An arginine on one of the target's loops sits where both antibody chains meet it, pairing with a VH glutamate and hydrogen bonding to the VL backbone. The target is a LysM peptidoglycan-binding domain-containing protein from Streptomyces (possibly just one domain of it), and the binder is an antibody Fv. All the structures and outcomes here are computed predictions, and none was measured in a lab.

Target: MTGHQADRPTDPQLARAPGSPSTRQLWVVVRGDSLQSIAARHSGRVADWRRIAELNGIDDPSGLRPGRTLLLPGPAEY

Starting Fv: VH: QVQLVQSGAEVKKPGASVKVSCKGSGYNFLRHLIHWVRQAPGQRLEWIGEISPSRGSAYYNQKFKGRVTLTVDISASTAYMELSSLRSEDTAVYYCARLQLFPGFSPQSGVWGQGTLVTVSS VL: DVVMTQSPLSLPVTPGEPASISCRSSQSQLAYNGGSVINWYLQKPGQSPQLLIYGNSNRYSGVPDRFSGSGSGTDFTLKISRVEAEDVGVYYCMQGLHDPMTFGQGTKVEIK

Computed backbone of the complex, before any changes:
Amino acid sequence: MTGHQADRPTDPQLARAPGSPSTRQLWVVVRGDSLQSIAARHSGRVADWRRIAELNGIDDPSGLRPGRTLLLPGPAEY
Amino acid sequence: QVQLVQSGAEVKKPGASVKVSCKGSGYNFLRHLIHWVRQAPGQRLEWIGEISPSRGSAYYNQKFKGRVTLTVDISASTAYMELSSLRSEDTAVYYCARLQLFPGFSPQSGVWGQGTLVTVSS
Amino acid sequence: DVVMTQSPLSLPVTPGEPASISCRSSQSQLAYNGGSVINWYLQKPGQSPQLLIYGNSNRYSGVPDRFSGSGSGTDFTLKISRVEAEDVGVYYCMQGLHDPMTFGQGTKVEIK
């Protein structure tokens, strides 16, 4: 379960999800991020990158630029 | 241009089911969620759920669990909402929509279908 | 469910004058890492809702700059700097942060 291993002394954005599993979160893209890497870290499954793309209306995943903000699905929405 | 075109109005009796279609065009159907929302006469809008066309998986407002089923036909670029065990309180206009919720990296369209009136009466 | 409460519910306006619509949330709309997922829609008579503002303060494509959204926490506002005749209809706020997504009850804007 790689998703729950995202506790964050080394990545301040990957703190454990606050409170409710039904609440979405915002993610600020950093250098080296891809939708796949964000999905692996947040949900534990690389394939969940499609849910992130769909929620944010991303047609071209390769256009992910540092400093932009993504809306992440709540844990139950994956 | 992005369009969502819905099936026509329906009249149903209590206890029946209804299936509303929503055909998407002008965009990559597989890349965007389809949301379903309803509006009863004189009432606020109410979110029903969403479906991922690429995964075929849906996520529902718990209020409707057990009565609503969302599906897609990828080859026809069409999403469907089926609502069963209809009651008079289900009389509403039903919309499909692509929602824009927060800035992403790509332009997107916050487009709604034209609506489908479903009337449930005895 | 998060309750979104709009005020006023009916807003008669004179063309050329400003208008302001309030939306209050029963829970904080401050997302983790900041920001709010608040949308504003206009539903003209006999039409589908149309998006005006998304993500609290971003105007949707083609929306005139007389429309603006603001707010934080539990209190959000849509402003129309100079109301025009085509602005009549029912305005709805929506929150997209908490499951399920929920709408306000609507504010009917009409020319007096």

Numbering runs sequentially along each chain rather than following an antibody scheme. Binder residues are marked VH or VL, and unmarked ones belong to the target. Each step is compared with the parent, meaning the best design so far.

With VH Ser52Thr in place, the binder is predicted to underperform the parent. The serine, in CDR-H2, hydrogen bonds to Glu54 on a target helix. Threonine keeps the hydroxyl but adds a branching methyl, which may fit poorly here. That is only a guess, because the variant has no reliable modelled pose. Serine stays.

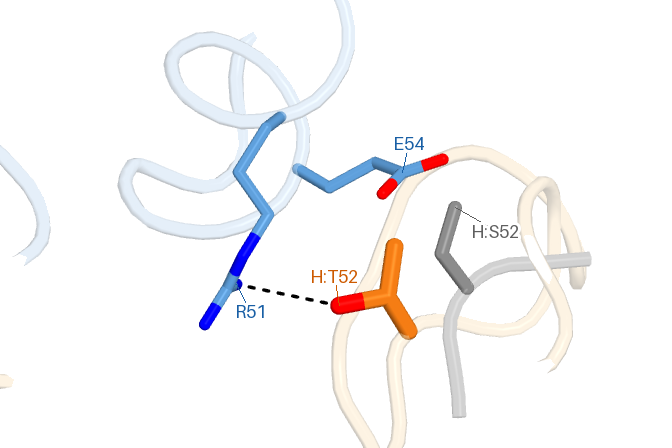
VH Ser52Thr beside Arg51 and Glu54, with the old side chain gray, the new one orange and the target's residues blue. In every panel, a dashed line is a polar contact in that particular model; a bond that most other predictions lack is treated as absent in the text.

The VL Asp99Val swap helps predicted binding and is carried forward. Either residue at this CDR-L3 position lies against Ser22 and shares a backbone hydrogen bond with it, but valine also packs against Arg24, the arginine between the chains. Arginine has a largely nonpolar stem, so a small hydrophobic neighbour plausibly suits it.

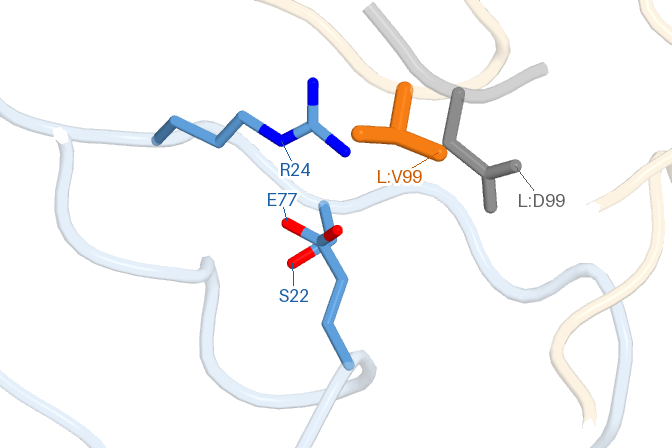
VL Asp99Val with Ser22, Arg24 and Glu77.

The VH Tyr59Thr variant's modelled grip is no tighter or looser than before, so the parent stands. The CDR-H2 tyrosine rests on Ala76 and Glu77, whereas threonine only grazes Arg51 and Glu77. The ring's packing apparently contributes little.

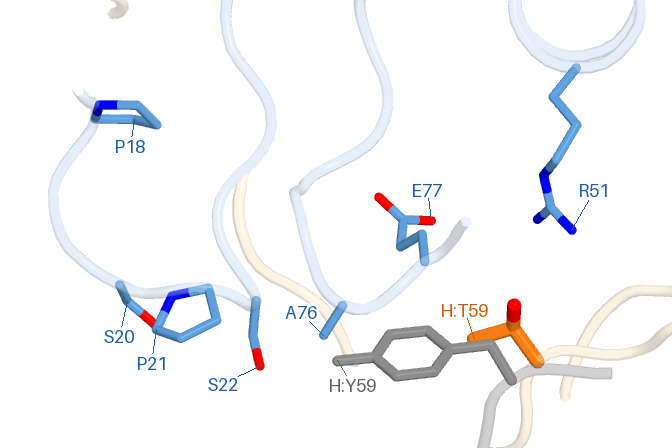
VH Tyr59Thr with nearby Ser22, Arg51, Ala76 and Glu77.

Combining VH Ser52Asp, VH Phe102Tyr and VH Phe105Gly brings no predicted gain and no loss, and none is kept. The aspartate gives up the hydrogen bond to Glu54 and puts a like charge beside it, while packing against Arg51. In CDR-H3, tyrosine preserves the contacts with Leu26 and Thr69, and glycine largely abandons the patch formed by Ile58, Leu64, Arg68 and Leu70. New backbone hydrogen bonds, from VH Leu33 to Glu54 and VH Gly104 to Thr69, may compensate, but the individual effects cannot be separated.

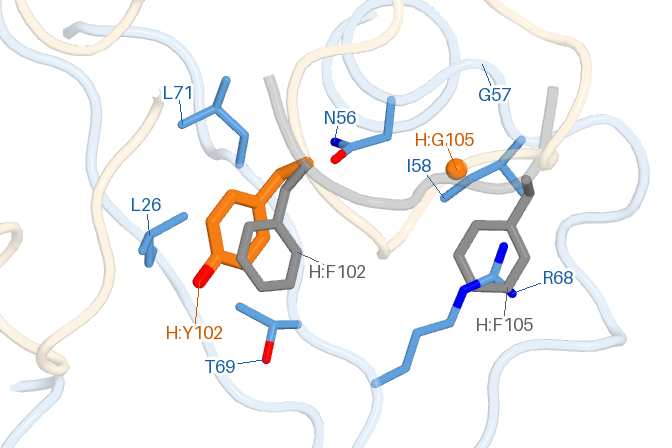
VH Phe105Gly and VH Phe102Tyr among Leu26, Gly57, Ile58, Arg68 and Thr69.

With VH Glu50Trp in place, the computed binding falls far below the parent's, and the swap is rejected. This CDR-H2 glutamate forms salt bridges with Arg24 and Arg51, despite having Glu77 close by. The tryptophan variant cannot be placed on the target with confidence. Removing the charge and forcing a bulky ring between the arginines probably both hurt.

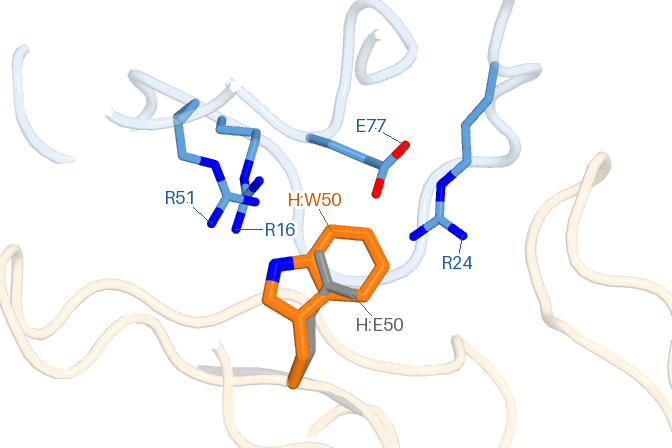
VH Glu50Trp laid onto the parent's pose, with Arg16, Arg24, Arg51 and Glu77.

The VL Val37Leu swap hurts predicted binding, so valine remains in CDR-L1. Both side chains pack against Leu71, and the contacts do not explain the difference. Even a conservative hydrophobic swap can carry a cost.

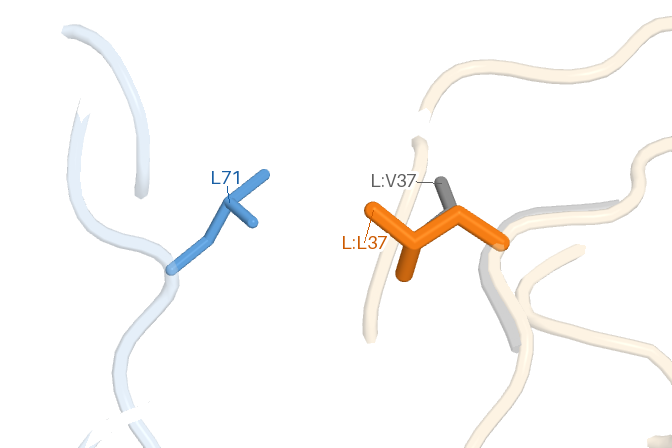
VL Val37Leu next to Leu71, with the parent laid onto the variant's pose.

The VH His32Arg variant is expected to hold the target about as tightly as before, and histidine stays. Both residues lie against Gly57 from CDR-H1, and the hydrogen bond to Asp59 becomes a salt bridge. A charge pair need not beat a hydrogen bond, perhaps because arginine must shed water and lose flexibility to form it.

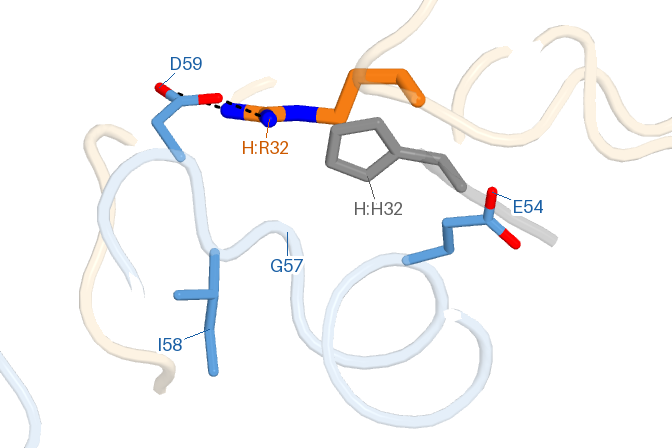
VH His32Arg with Glu54, Gly57, Ile58 and Asp59.

For VH Phe105Leu, the prediction is no gain, no loss, leaving the parent unchanged. Leucine still reaches Ile58 and Arg68, and trades Leu64 and Leu70 for Gly63. Together with the earlier glycine variant, this suggests that the position does not need an aromatic ring.

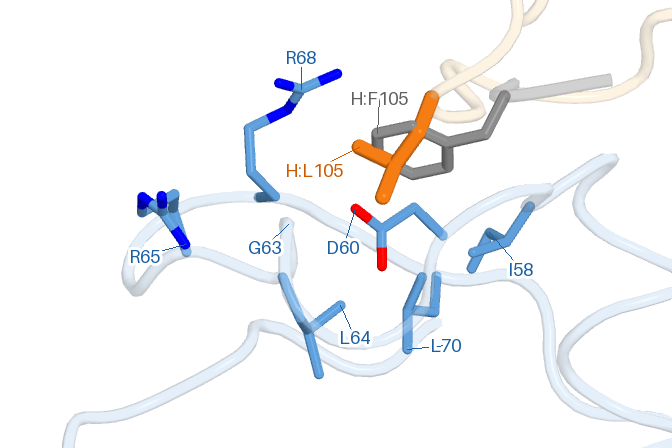
VH Phe105Leu among Ile58, Gly63, Leu64, Arg68 and Leu70.

With VL Tyr32Ile in place, the modelled binder appears to match the parent, which is retained. This CDR-L1 tyrosine has no consistent target contact in the parent, and isoleucine merely brushes Gln25, so little changes at the interface.

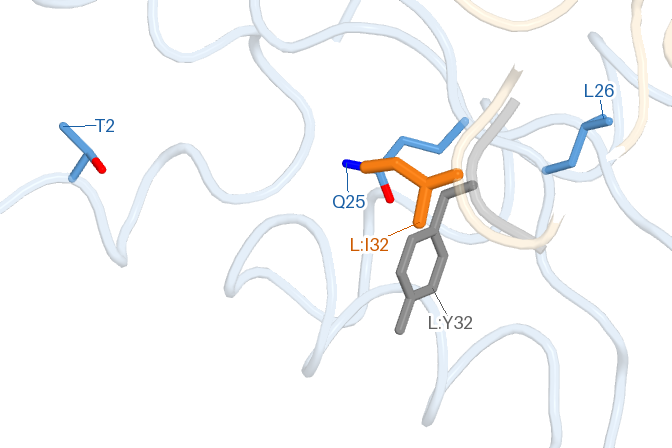
VL Tyr32Ile near Thr2, Gln25 and Leu26.

The VH Tyr59Ala swap is neutral for predicted binding and is not kept. Alanine loses the packing against Ala76 and Glu77 and makes no lasting contact in its place. This agrees with the threonine result: a large side chain can touch the target and still be dispensable.

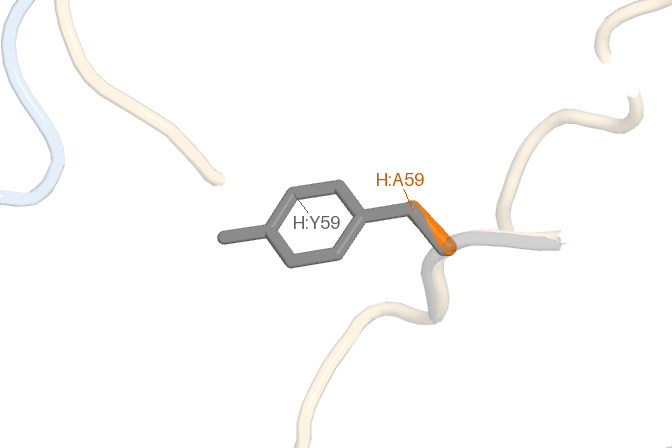
VH Tyr59Ala, with the parent laid onto the variant's pose and no target residue close enough to draw.

With VH Phe105Ser, VL Gly35Tyr and VL Val99Glu together, the predicted grip is far looser than before, and the set is discarded. No trustworthy pose emerges, so only the old contacts offer clues. The phenylalanine covers the Ile58 patch, the glycine skims Leu26, and the valine packs against Ser22 and Arg24. Since VH position 105 has tolerated smaller residues, suspicion leans toward the VL swaps, through crowding in CDR-L1 or lost nonpolar packing, but this step isolates neither.

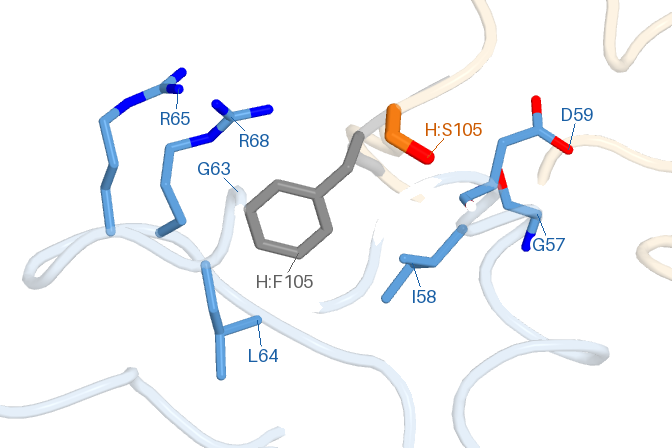
VH Phe105Ser laid onto the parent's pose, near Gly57, Ile58, Leu64 and Arg68.

The VH Leu30Thr variant is a keeper, predicted to bind the target better. Both residues make only glancing contact with Glu54 from CDR-H1, so the benefit may be indirect. Over in CDR-H2, VH Ser54 gains a backbone hydrogen bond to Glu54, and VH Arg55 loses its contact with the like-charged Arg51. A small resettling of the loops against the helix could account for the improvement.

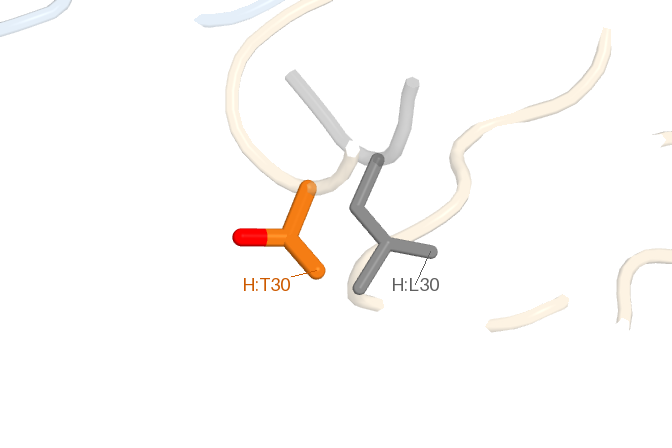
VH Leu30Thr, with no target residue near enough to be drawn.

With VH Phe102Leu in place, the binder is predicted to outbind the parent and replaces it. Leucine keeps the contacts with Leu26 and Thr69 and adds Leu70 and Leu71, although VL Val37 loses touch with Leu71. A branched aliphatic side chain seems to nestle into these leucine-rich strands better than a flat ring. The tyrosine tried earlier likewise reaches only Leu26 and Thr69.

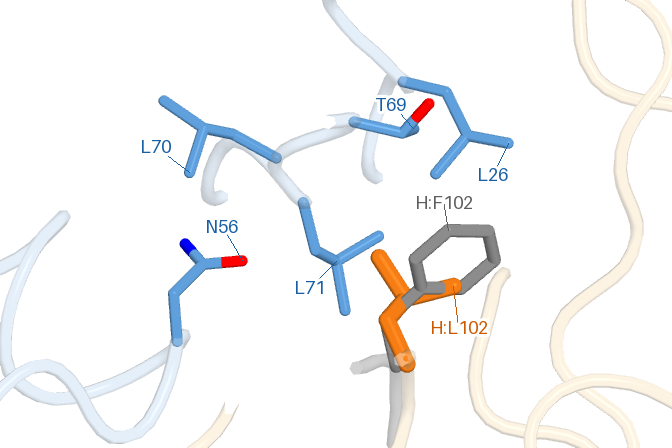
VH Phe102Leu with Leu26, Asn56, Thr69, Leu70 and Leu71.

The combination of VL Ser36Met, VL His98Gln and VL Met101Glu is neutral for computed binding, and none carries forward. VL position 36 hardly reaches Leu26 with either residue. In CDR-L3, glutamine loses the histidine's hydrogen bond and packing with Thr23, while glutamate keeps the methionine's packing against Arg24 and adds a salt bridge. VH Leu33 also gains a backbone hydrogen bond with Glu54. The gains and losses may simply cancel.

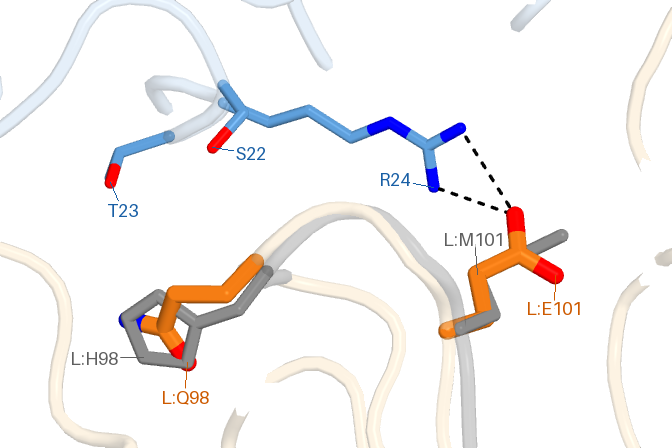
VL His98Gln and VL Met101Glu along Ser22, Thr23 and Arg24.

With VH Phe105Ser, VL Ala31Leu and VL Met101Asp, the modelled grip is tighter than before, and all three are kept. In this parent the phenylalanine has shifted to lie against Leu55, Asn56 and Gly57. Serine retains the Gly57 contact and hydrogen bonds to the Asn56 backbone. The leucine packs against Leu26 as alanine does, and the aspartate replaces packing against Arg24 with a salt bridge.

Elsewhere, VH Leu33 gains its backbone bond with Glu54, VH Arg31 packs against Asp59, and VH Arg55 touches Arg51 again. VL Tyr32 loses a contact with Arg16, and VL Asn33 its hydrogen bond to the Leu26 backbone. Adding a salt bridge while keeping VL His98 is an appealing explanation, but no single swap can take the credit. The result does suggest that the serine alone is not what sinks the earlier set containing it.

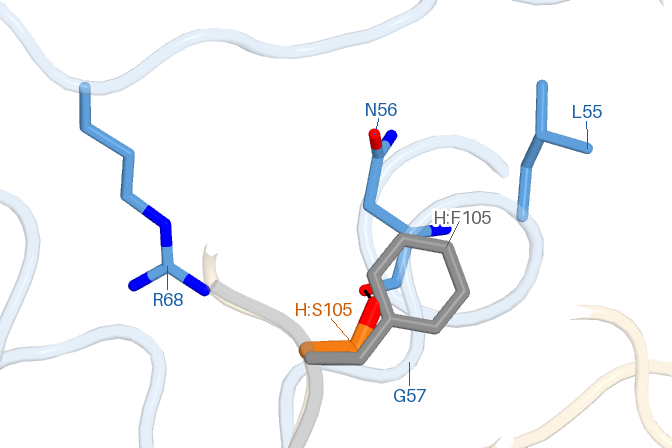
VH Phe105Ser with Leu55, Asn56, Gly57 and Arg68.

That variant is the best of the series, with a confidently modelled interface and far better predicted binding than the start. It carries Leu30Thr, Phe102Leu and Phe105Ser in VH, and Ala31Leu, Asp99Val and Met101Asp in VL.

Final Fv: VH: QVQLVQSGAEVKKPGASVKVSCKGSGYNFTRHLIHWVRQAPGQRLEWIGEISPSRGSAYYNQKFKGRVTLTVDISASTAYMELSSLRSEDTAVYYCARLQLLPGSSPQSGVWGQGTLVTVSS VL: DVVMTQSPLSLPVTPGEPASISCRSSQSQLLYNGGSVINWYLQKPGQSPQLLIYGNSNRYSGVPDRFSGSGSGTDFTLKISRVEAEDVGVYYCMQGLHVPDTFGQGTKVEIK

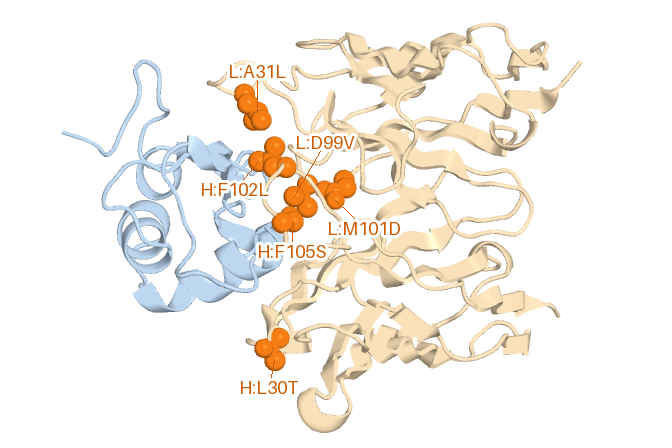
The final complex, with the target pale blue, the binder pale orange and the side chains that differ from the start as orange spheres.

For this target, the predictions favor acidic side chains facing the arginines: VH Glu50 between Arg24 and Arg51, and possibly VL Asp101 as another partner for Arg24. They favor a CDR-L3 backbone that pairs with Ser22 and Arg24, supported by a small hydrophobic residue at VL 99. The strand surface around Leu26, Leu70 and Leu71 suits aliphatic residues of the proper size, notably leucine at VH 102 and valine at VL 37. Glu54 is served by small hydrogen bond donors, VH Ser52 and VH Ser54, with threonine preferred over leucine nearby at VH 30.

VH 59 and VH 105 appear tolerant of smaller residues, and VH 32 can meet Asp59 with either histidine or arginine. The swaps to avoid, going by the predictions, are a bulky neutral ring at VH 50, threonine at VH 52, leucine at VL 37 and, less certainly, tyrosine at VL 35 combined with glutamate at VL 99.